# Side-chain preferences of a minibinder against a GatB/YqeY domain

An arginine projecting from one of the target's helices was the most distinctive residue of the binding site, held by the starting binder in a cluster of aspartate, threonine and histidine side chains. The target was a GatB/YqeY domain-containing protein from Alphaproteobacteria, and the binder was a helical miniprotein of 90 residues. All structures and binding outcomes described here were computed predictions rather than measurements.

Target sequence: MIRARLSQELKDAMKAKDQARLSTLRLINAAIKDRDIAARSEDNIEGVSDEEIRAIMAKMIKQRRDSAQAYDEAGRIELAEAERAEIEVIQSFLPKPLSEADVQKAIEAAIAETGASSIRDMGKIMGVLKAKYAGQMDFGKAGAQVKAALG

Starting binder sequence: GFEEAVRALERFQVSVLRRRAGEEAVELFLRFAEEHRQDPETLPRDLVLYFRYLLREYGLSSMTRGELAETLARAEELAARAREAYRREQ

A model of the two together, with the target as the first chain:
């Protein structure tokens, strides 16, 4: 249960007086709360699921990677490292990223599972990958790999 | 002082959010700021992190990569001033 773990880690960060970690955990909590409010507008009073929370976190990680790269290119190394530290906190709630070899295996398995034979089936394959591997692979890069595999 | 420095940061952030991300983002930001005001030691960092989140969520279509980086750097400068003011007042 991601929410329960987040609540506990917030308490632990407060006790440890770990300001950077606490701020990142508070941001994660706020992002989830924002989505819960939106879900209530659609009659989902229980809020977003753990799967949806993992997707929120994966998006947060991607945005921070992009910012870290931009800061590196601008010579703002301290800001880039702050982004990377935030990624580590967010990533700790997600399964570890797949190696390149495991990404390739996952793509092959998704093609087999869907029975895909052409680019027309791309949406099915990417749907399977996103459901199973949110936060564990770069789906832009994986999309290119799927396309190449279908050739 | 600290209070004044935080208000300067907030004014800058609200101005950017209103122009680039819309009134929904402003409302979320102000609610977040009020909820976290009781934690002044972390408040400047919290405000910058949530500001970045809101710009990325609601404002990317209206800002170039360079504009975003410059805006975030400006917010970090104001937040650093607030953190320094807090330390001096302790």
């Amino acid at each position: 249960m991601i929410r329960a773990r987040l609540s506990q880690e917030l308490k632990d960060a407060m006790k440890a007086k770990d300001q950077a970690r606490l701020s990142t955990l508070r941001l994660i909590n706020a992002a989830i709360k924002d989505r819960d409010i939106a879900a209530r507008s659609e009659d989902n009073i229980e809020g977003v699921s753990d799967e949806e929370i993992r997707a929120i976190m994966a998006k947060m990680i991607k945005q921070r990677r992009d910012s870290a790269q931009a800061y590196d290119e601008a010579g703002r190394i301290e800001l880039a490292e702050a982004e990377r530290a935030e990624i580590e906190v967010i990533q700790s709630f997600l399964p570890k990223p797949l190696s390149e070899a495991d990404v390739q295996k996952a793509i092959e398995a998704a093609i087999a599972e869907t029975g895909a034979s052409s680019i027309r089936d791309m949406g099915k394959i990417m749907g399977v990958l996103k459901a199973k591997y949110a936060g564990q692979m770069d789906f832009g890069k994986a999309g290119a790999q799927v396309k190449a595999a279908l050739g | 002082g600290f209070e004044e420095a935080v208000r300067a940061l907030e004014r800058f952030q609200v101005s950017v959010l209103r122009r680039r991300a819309g009134e929904e983002a402003v409302e979320l930001f102000l609610r977040f700021a009020e909820e976290h005001r009781q934690d002044p030691e972390t408040l400047p960092r919290d405000l910058v992190l949530y500001f970045r989140y809101l710009l990325r969520e609601y404002g990317l279509s209206s800002m170039t990569r360079g504009e975003l980086a410059e805006t975030l750097a400006r917010a970090e400068e104001l937040a650093a001033r607030a953190r320094e003011a807090y330390r001096r007042e302790q």

Around that arginine, Arg26, the target offered a mixture of charged and nonpolar groups. The binder's helix 3 ran through the middle of this surface, flanked by helices 2 and 4. Each mutant carried a single replacement in the binder and was compared with the parent, the best design up to that point.

## The start of helix 3 and the face of helix 4

The first mutant carried asparagine in place of Arg45, which lay against Ala20 and Ser23 of the target. Predicted binding after this replacement was greatly reduced, and the starting design remained the parent. The mutant could not be placed reliably on the target. Asparagine was probably too short to supply the packing that the long arginine side chain had provided.

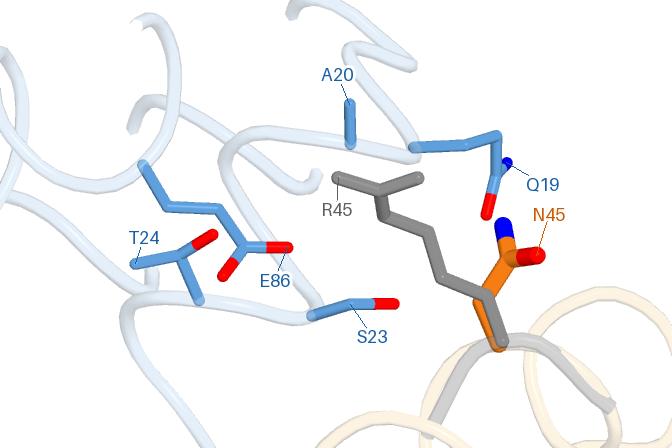
Asparagine (orange) in place of binder Arg45 (gray), with target residues including Gln19, Ala20 and Ser23 in blue. Dashes in these pictures mark polar contacts in a single prediction; the description keeps to bonds found in a majority of the models.

On helix 4, valine was put in place of Ala69, which had no consistent contact with the target. Where this replacement was made, the binder's predicted affinity climbed, and the mutant became the parent. Val69 rested against the target's Ala70 and Tyr71, suggesting that its extra methyl groups reached a nonpolar patch that alanine had left uncovered.

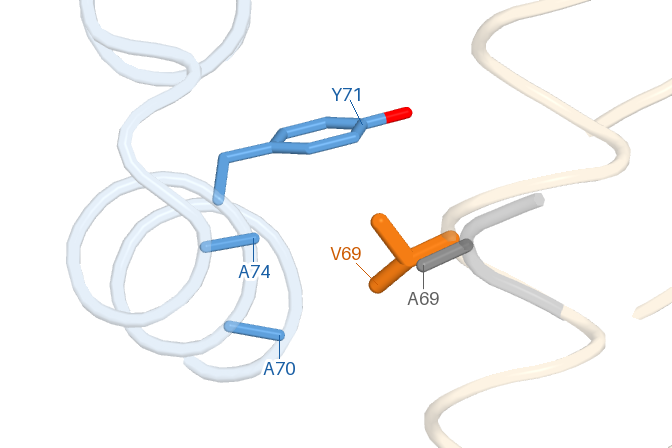
Valine in place of binder Ala69, beside target Ala70, Tyr71 and Ala74.

## The middle and far end of helix 3

Another mutant had arginine in place of Tyr50, which packed against target Ala30 and formed a hydrogen bond with target Asp34. Once arginine was introduced, the binder was predicted to bind far more loosely, and tyrosine was kept. No dependable bound arrangement emerged. Although arginine could in principle pair with the aspartate, it apparently could not substitute for a rigid ring bearing a hydroxyl group.

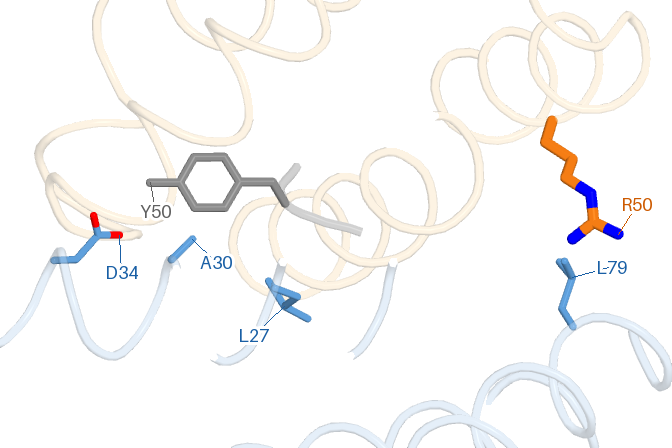
Arginine in place of binder Tyr50, laid onto the parent's pose, with target Leu27, Ala30 and Asp34.

Glutamine in place of Glu57 neutralized a side chain that formed salt bridges with the target's Arg35 and Lys59. This mutant was roughly at parity with the parent in predicted affinity and was not carried forward. Gln57 hydrogen-bonded to target Lys59, while binder Leu72 came to rest on target Tyr71. The salt bridges may have contributed little net energy, as often happens when water competes for charged groups.

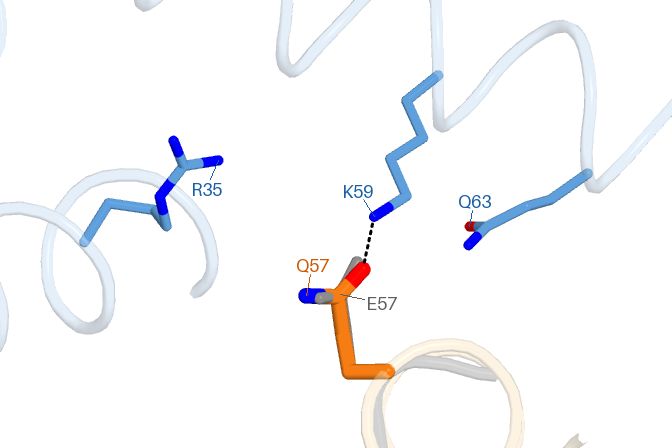
Glutamine in place of binder Glu57, with target Arg35, Lys59 and Gln63.

Valine in place of Tyr50 put a small, branched hydrocarbon where the tyrosine had met target Ala30 and Asp34. Modelled binding after the replacement was reduced, so the parent stood. Val50 packed against target Leu27 instead, with no hydrogen bond to Asp34. Elsewhere, binder Leu72 gained contact with target Tyr71, and binder Glu57 lost its salt bridge to target Arg35. Nonpolar packing alone seemed insufficient at a position where tyrosine offered both reach and a polar tip.

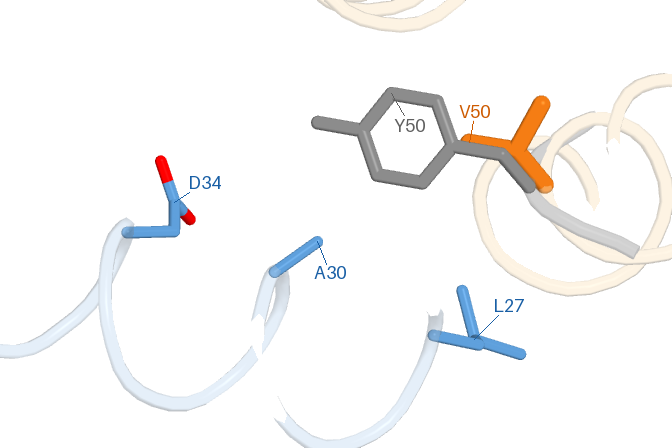
Valine in place of binder Tyr50, with target Leu27, Ala30 and Asp34.

## The helix 2 flank

Glycine in place of Glu35 removed the side chain that paired with the target's Lys33. With this replacement, computed affinity slipped, and glutamate was retained. Gly35 made no lasting contact with the target. The missing salt bridge was the simplest explanation, although glycine's flexibility may also have loosened the helix.

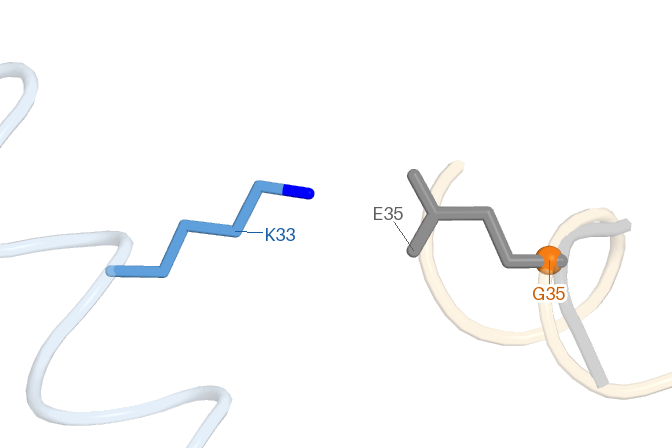
Glycine in place of binder Glu35, with target Lys33.

One turn away, tyrosine was put in place of Arg31, which only grazed the target's Ile37. Once it carried tyrosine, the binder was expected to hold the target more loosely, and the mutant was set aside. Tyr31 found no stable partner, although binder Leu72 again settled against target Tyr71. These contacts did not explain the loss.

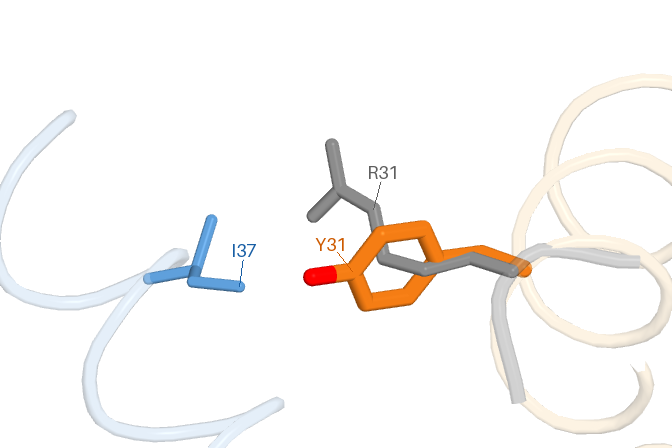
Tyrosine in place of binder Arg31, with target Ile37.

## Along the contact face of helix 3

Tyrosine in place of Leu49 enlarged a residue that sat against the target's Ser23. The mutant showed a loss of predicted affinity and was not kept. Yet Tyr49 touched target Ser23, Thr24 and Glu86 and hydrogen-bonded to that glutamate, while binder Leu72 met target Tyr71. The ring may have fitted the space less comfortably than leucine, at a cost that the added contacts did not repay.

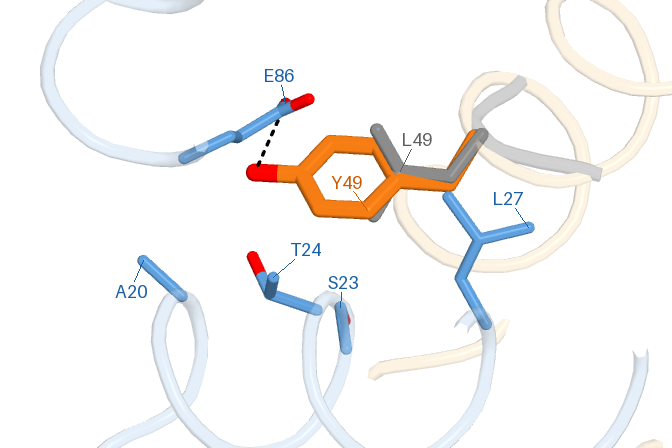
Tyrosine in place of binder Leu49, with target Ser23, Thr24, Leu27 and Glu86.

Asparagine in place of Arg45 was then tested in the parent containing Val69, where the arginine still lay on target Ala20 and Ser23. Predicted binding after the replacement was reduced, and arginine stayed. Asn45 merely brushed the target's Gln19, Ala20 and Ser23. The penalty was smaller than in the starting design, but both results suggested that this position needed a long side chain.

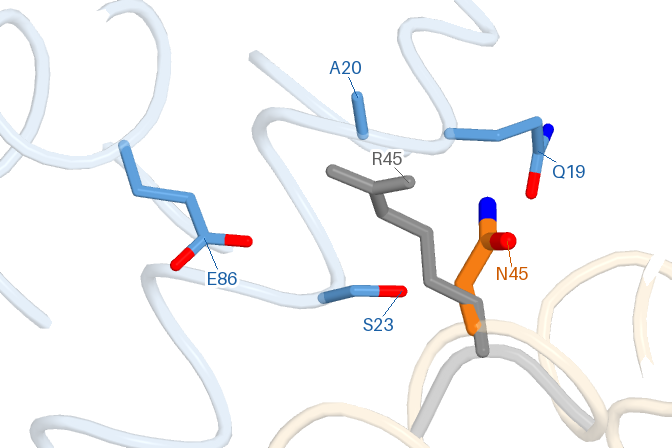
Asparagine in place of binder Arg45, with target Gln19, Ala20, Ser23 and Glu86.

Glutamate in place of Tyr50 brought an acidic group to the position that contacted target Ala30 and Asp34. Where this replacement was made, modelled affinity fell steeply, leaving the parent unchanged. No convincing complex was obtained. Repulsion from the aspartate plausibly added to the loss of the phenol ring, a loss shared with the arginine and valine mutants.

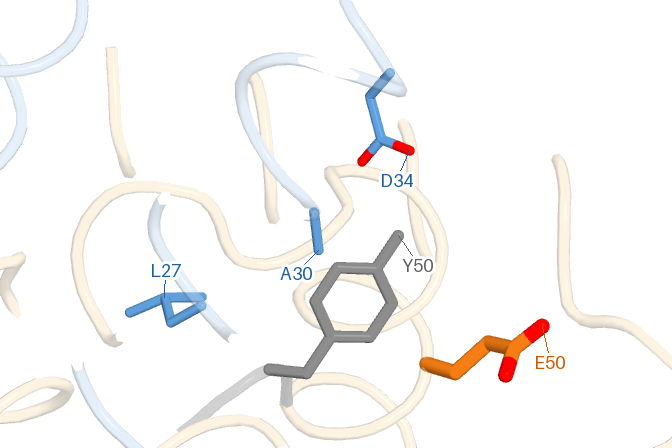
Glutamate in place of binder Tyr50, superimposed on the parent's pose, with target Leu27, Ala30 and Asp34.

Aspartate in place of Glu57 kept the negative charge but shortened the side chain that bridged to target Arg35 and Lys59. With aspartate installed, the binder was predicted to bind about as before, and the parent was retained. Asp57 made only glancing contact with target Lys59 and Gln63. As with glutamine, the salt bridges disappeared without evident cost, implying that they carried little of the interface.

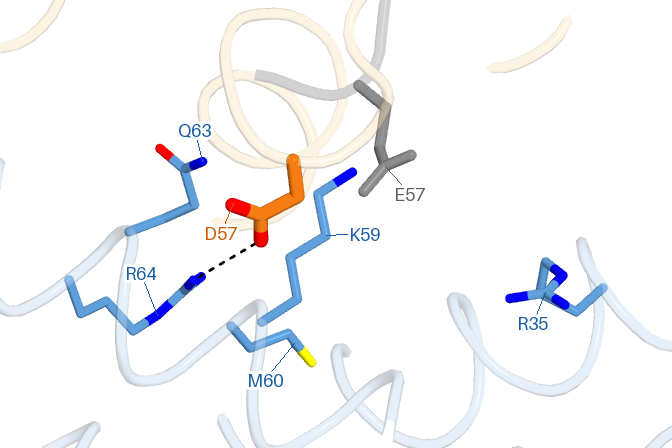
Aspartate in place of binder Glu57, with target Arg35, Lys59 and Gln63.

## The charged patch around target Arg64

Alanine in place of Arg56 truncated a side chain that leaned on target Gln63 and hydrogen-bonded to target Ser67. This mutant gave a gain in predicted affinity and became the parent, with Val69 retained. Ala56 still touched Gln63, though the hydrogen bond was gone. Elsewhere, binder Arg31 formed a salt bridge with target Asp34, and binder Tyr53 and Leu72 packed against target Met60 and Tyr71, respectively. In the starting design, Arg56 had lain close to the target's Arg64, so removing its bulk and positive charge may have let the surfaces settle together.

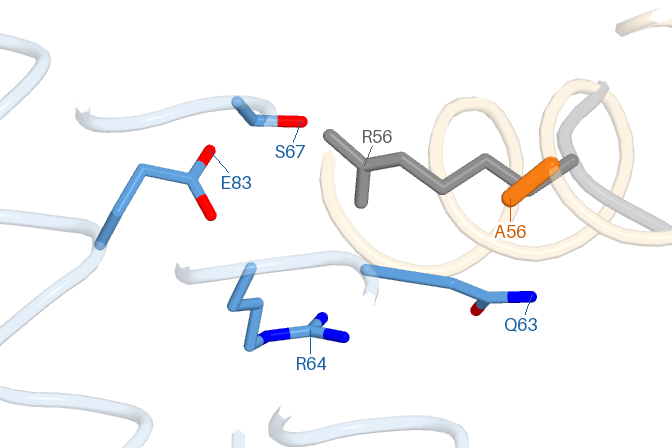
Alanine in place of binder Arg56, with target Gln63, Arg64, Ser67 and Glu83.

Glutamate in place of Arg52 reversed the charge of a residue that formed salt bridges with target Glu83 and Glu86 but also sat near target Arg64. Predicted binding after the reversal was improved, and Glu52 joined Ala56 and Val69 in the new parent.

Glu52 packed against target Arg64, formed a salt bridge with it and hydrogen-bonded to target Ser67, although it now lay near the like charge of Glu83. Binder Leu49 gained contact with target Glu86, and backbone hydrogen bonds linked binder Leu49 to target Arg64 and binder Ala73 to target Tyr71. The binder gave up the Arg31 salt bridge, along with the packing of its Asp39 and Leu72 against target Arg26 and Tyr71, respectively. In this patch of mixed charge, complementing the target's arginine appeared to matter more than pairing with its glutamates.

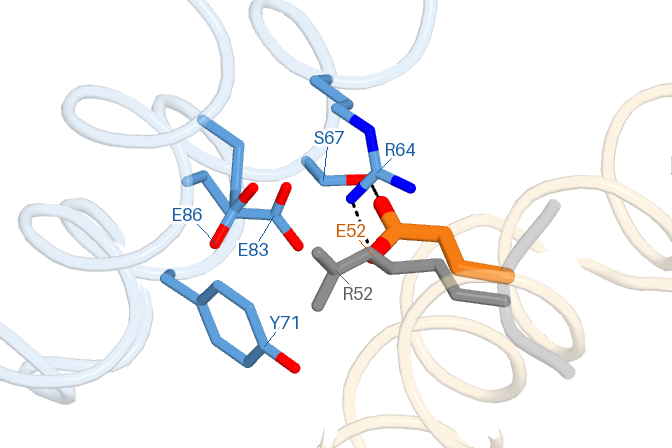
Glutamate in place of binder Arg52, with target Arg64, Ser67, Glu83 and Glu86.

## The center of the interface and its flanks

Phenylalanine was put in place of Leu49, which now contacted target Ser23, Leu27 and Glu86 and had a backbone hydrogen bond to target Arg64. Where the ring was introduced, predicted affinity declined, and leucine was kept. Phe49 preserved those interactions and added target Thr24. Binder Asp39 regained its packing against target Arg26, but binder Glu52 came near the like charge of target Glu86. Together with the tyrosine mutant, this suggested that aromatic bulk disturbed the local fit.

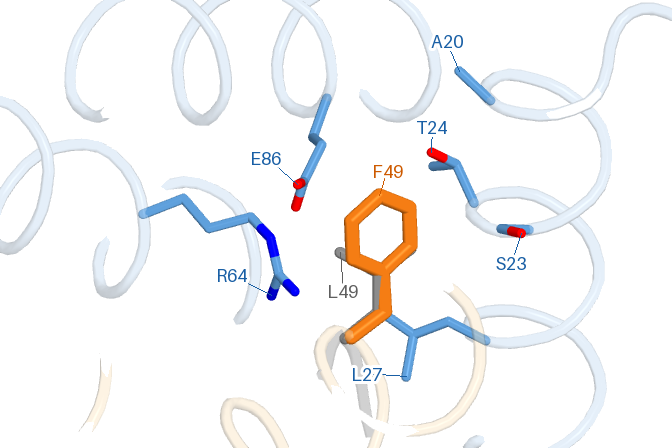
Phenylalanine in place of binder Leu49, with target Ser23, Thr24, Leu27, Arg64 and Glu86.

On helix 2, alanine in place of Glu35 left a methyl group where a carboxylate had paired with target Lys33. Once this replacement was made, the binder was predicted to bind much more loosely, and the parent was unchanged. The mutant's position on the target was uncertain. Because alanine favors helices, the lost salt bridge explained the alanine and glycine results better than flexibility did, although the two mutants had different parents.

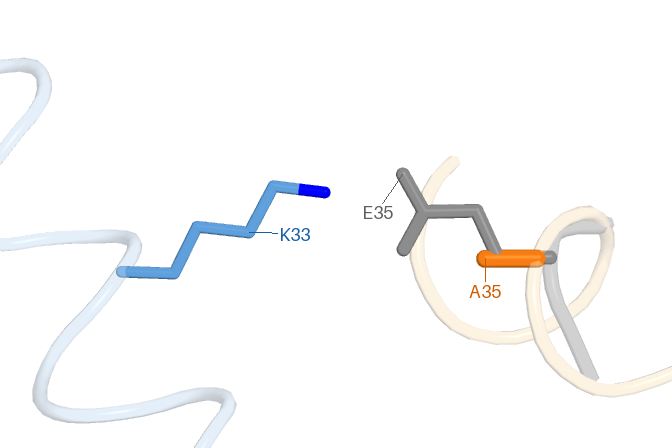
Alanine in place of binder Glu35, overlaid on the parent's pose, with target Lys33.

On helix 4, tyrosine was put in place of Leu72, which in this parent only skimmed target Ser67, Tyr71 and Glu83. The mutant showed a large loss of predicted affinity and was discarded. It yielded no trustworthy model of the complex. The larger, more polar side chain may have lacked room, but the leucine's light contacts did not establish a cause.

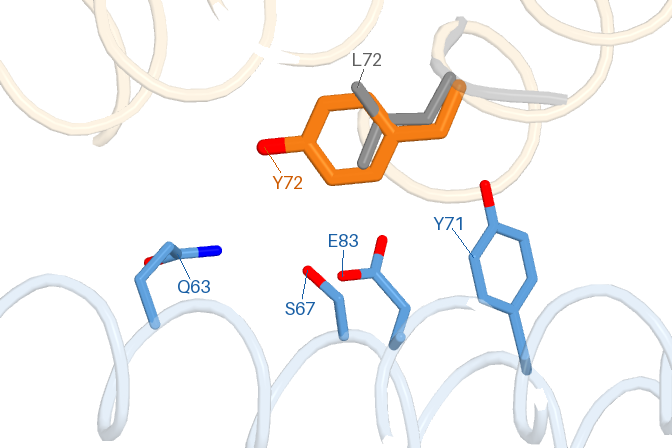
Tyrosine in place of binder Leu72, laid onto the parent's pose, with target Gln63, Ser67, Tyr71 and Glu83.

## The interface as a whole

The best design combined glutamate in place of Arg52, alanine in place of Arg56 and valine in place of Ala69. Its predicted binding was far better than that of the starting design, and its interface was modelled with confidence.

Final binder sequence: GFEEAVRALERFQVSVLRRRAGEEAVELFLRFAEEHRQDPETLPRDLVLYFEYLLAEYGLSSMTRGELVETLARAEELAARAREAYRREQ

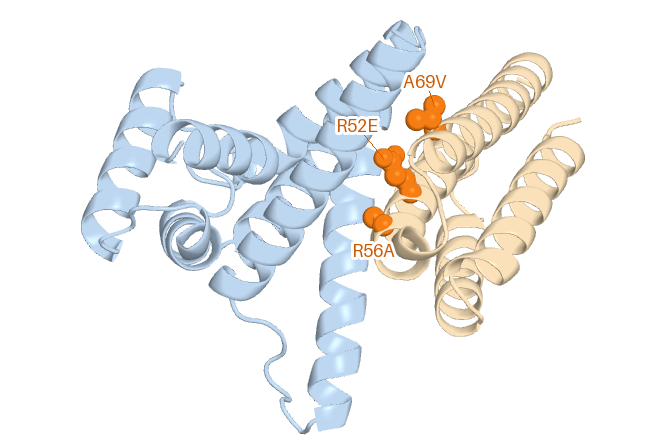
The final complex, with the target in pale blue, the binder in pale orange and binder Glu52, Ala56 and Val69 as orange spheres.

The predictions favored a binder whose helix 3 offered a long arginine at position 45, leucine at 49 and tyrosine at 50, the last meeting target Ala30 and Asp34. Near target Arg64, they favored glutamate at binder position 52 and a small residue at 56. On the flanks, they preferred glutamate at 35, opposite target Lys33, and valine at 69, against target Ala70 and Tyr71. Binder position 57 tolerated glutamine or aspartate. Binder His36, Asp39, Thr42 and Asp46 still surrounded target Arg26, and binder Tyr53 covered a nonpolar patch, but their contributions were not tested.

The predictions weighed against arginine at binder positions 52 and 56, aromatic rings at 49, tyrosine at 31 or 72, shorter side chains at 35 or 45, and every replacement tried at 50. Overall, they favored matching the local size and charge of the target over simply adding contacts.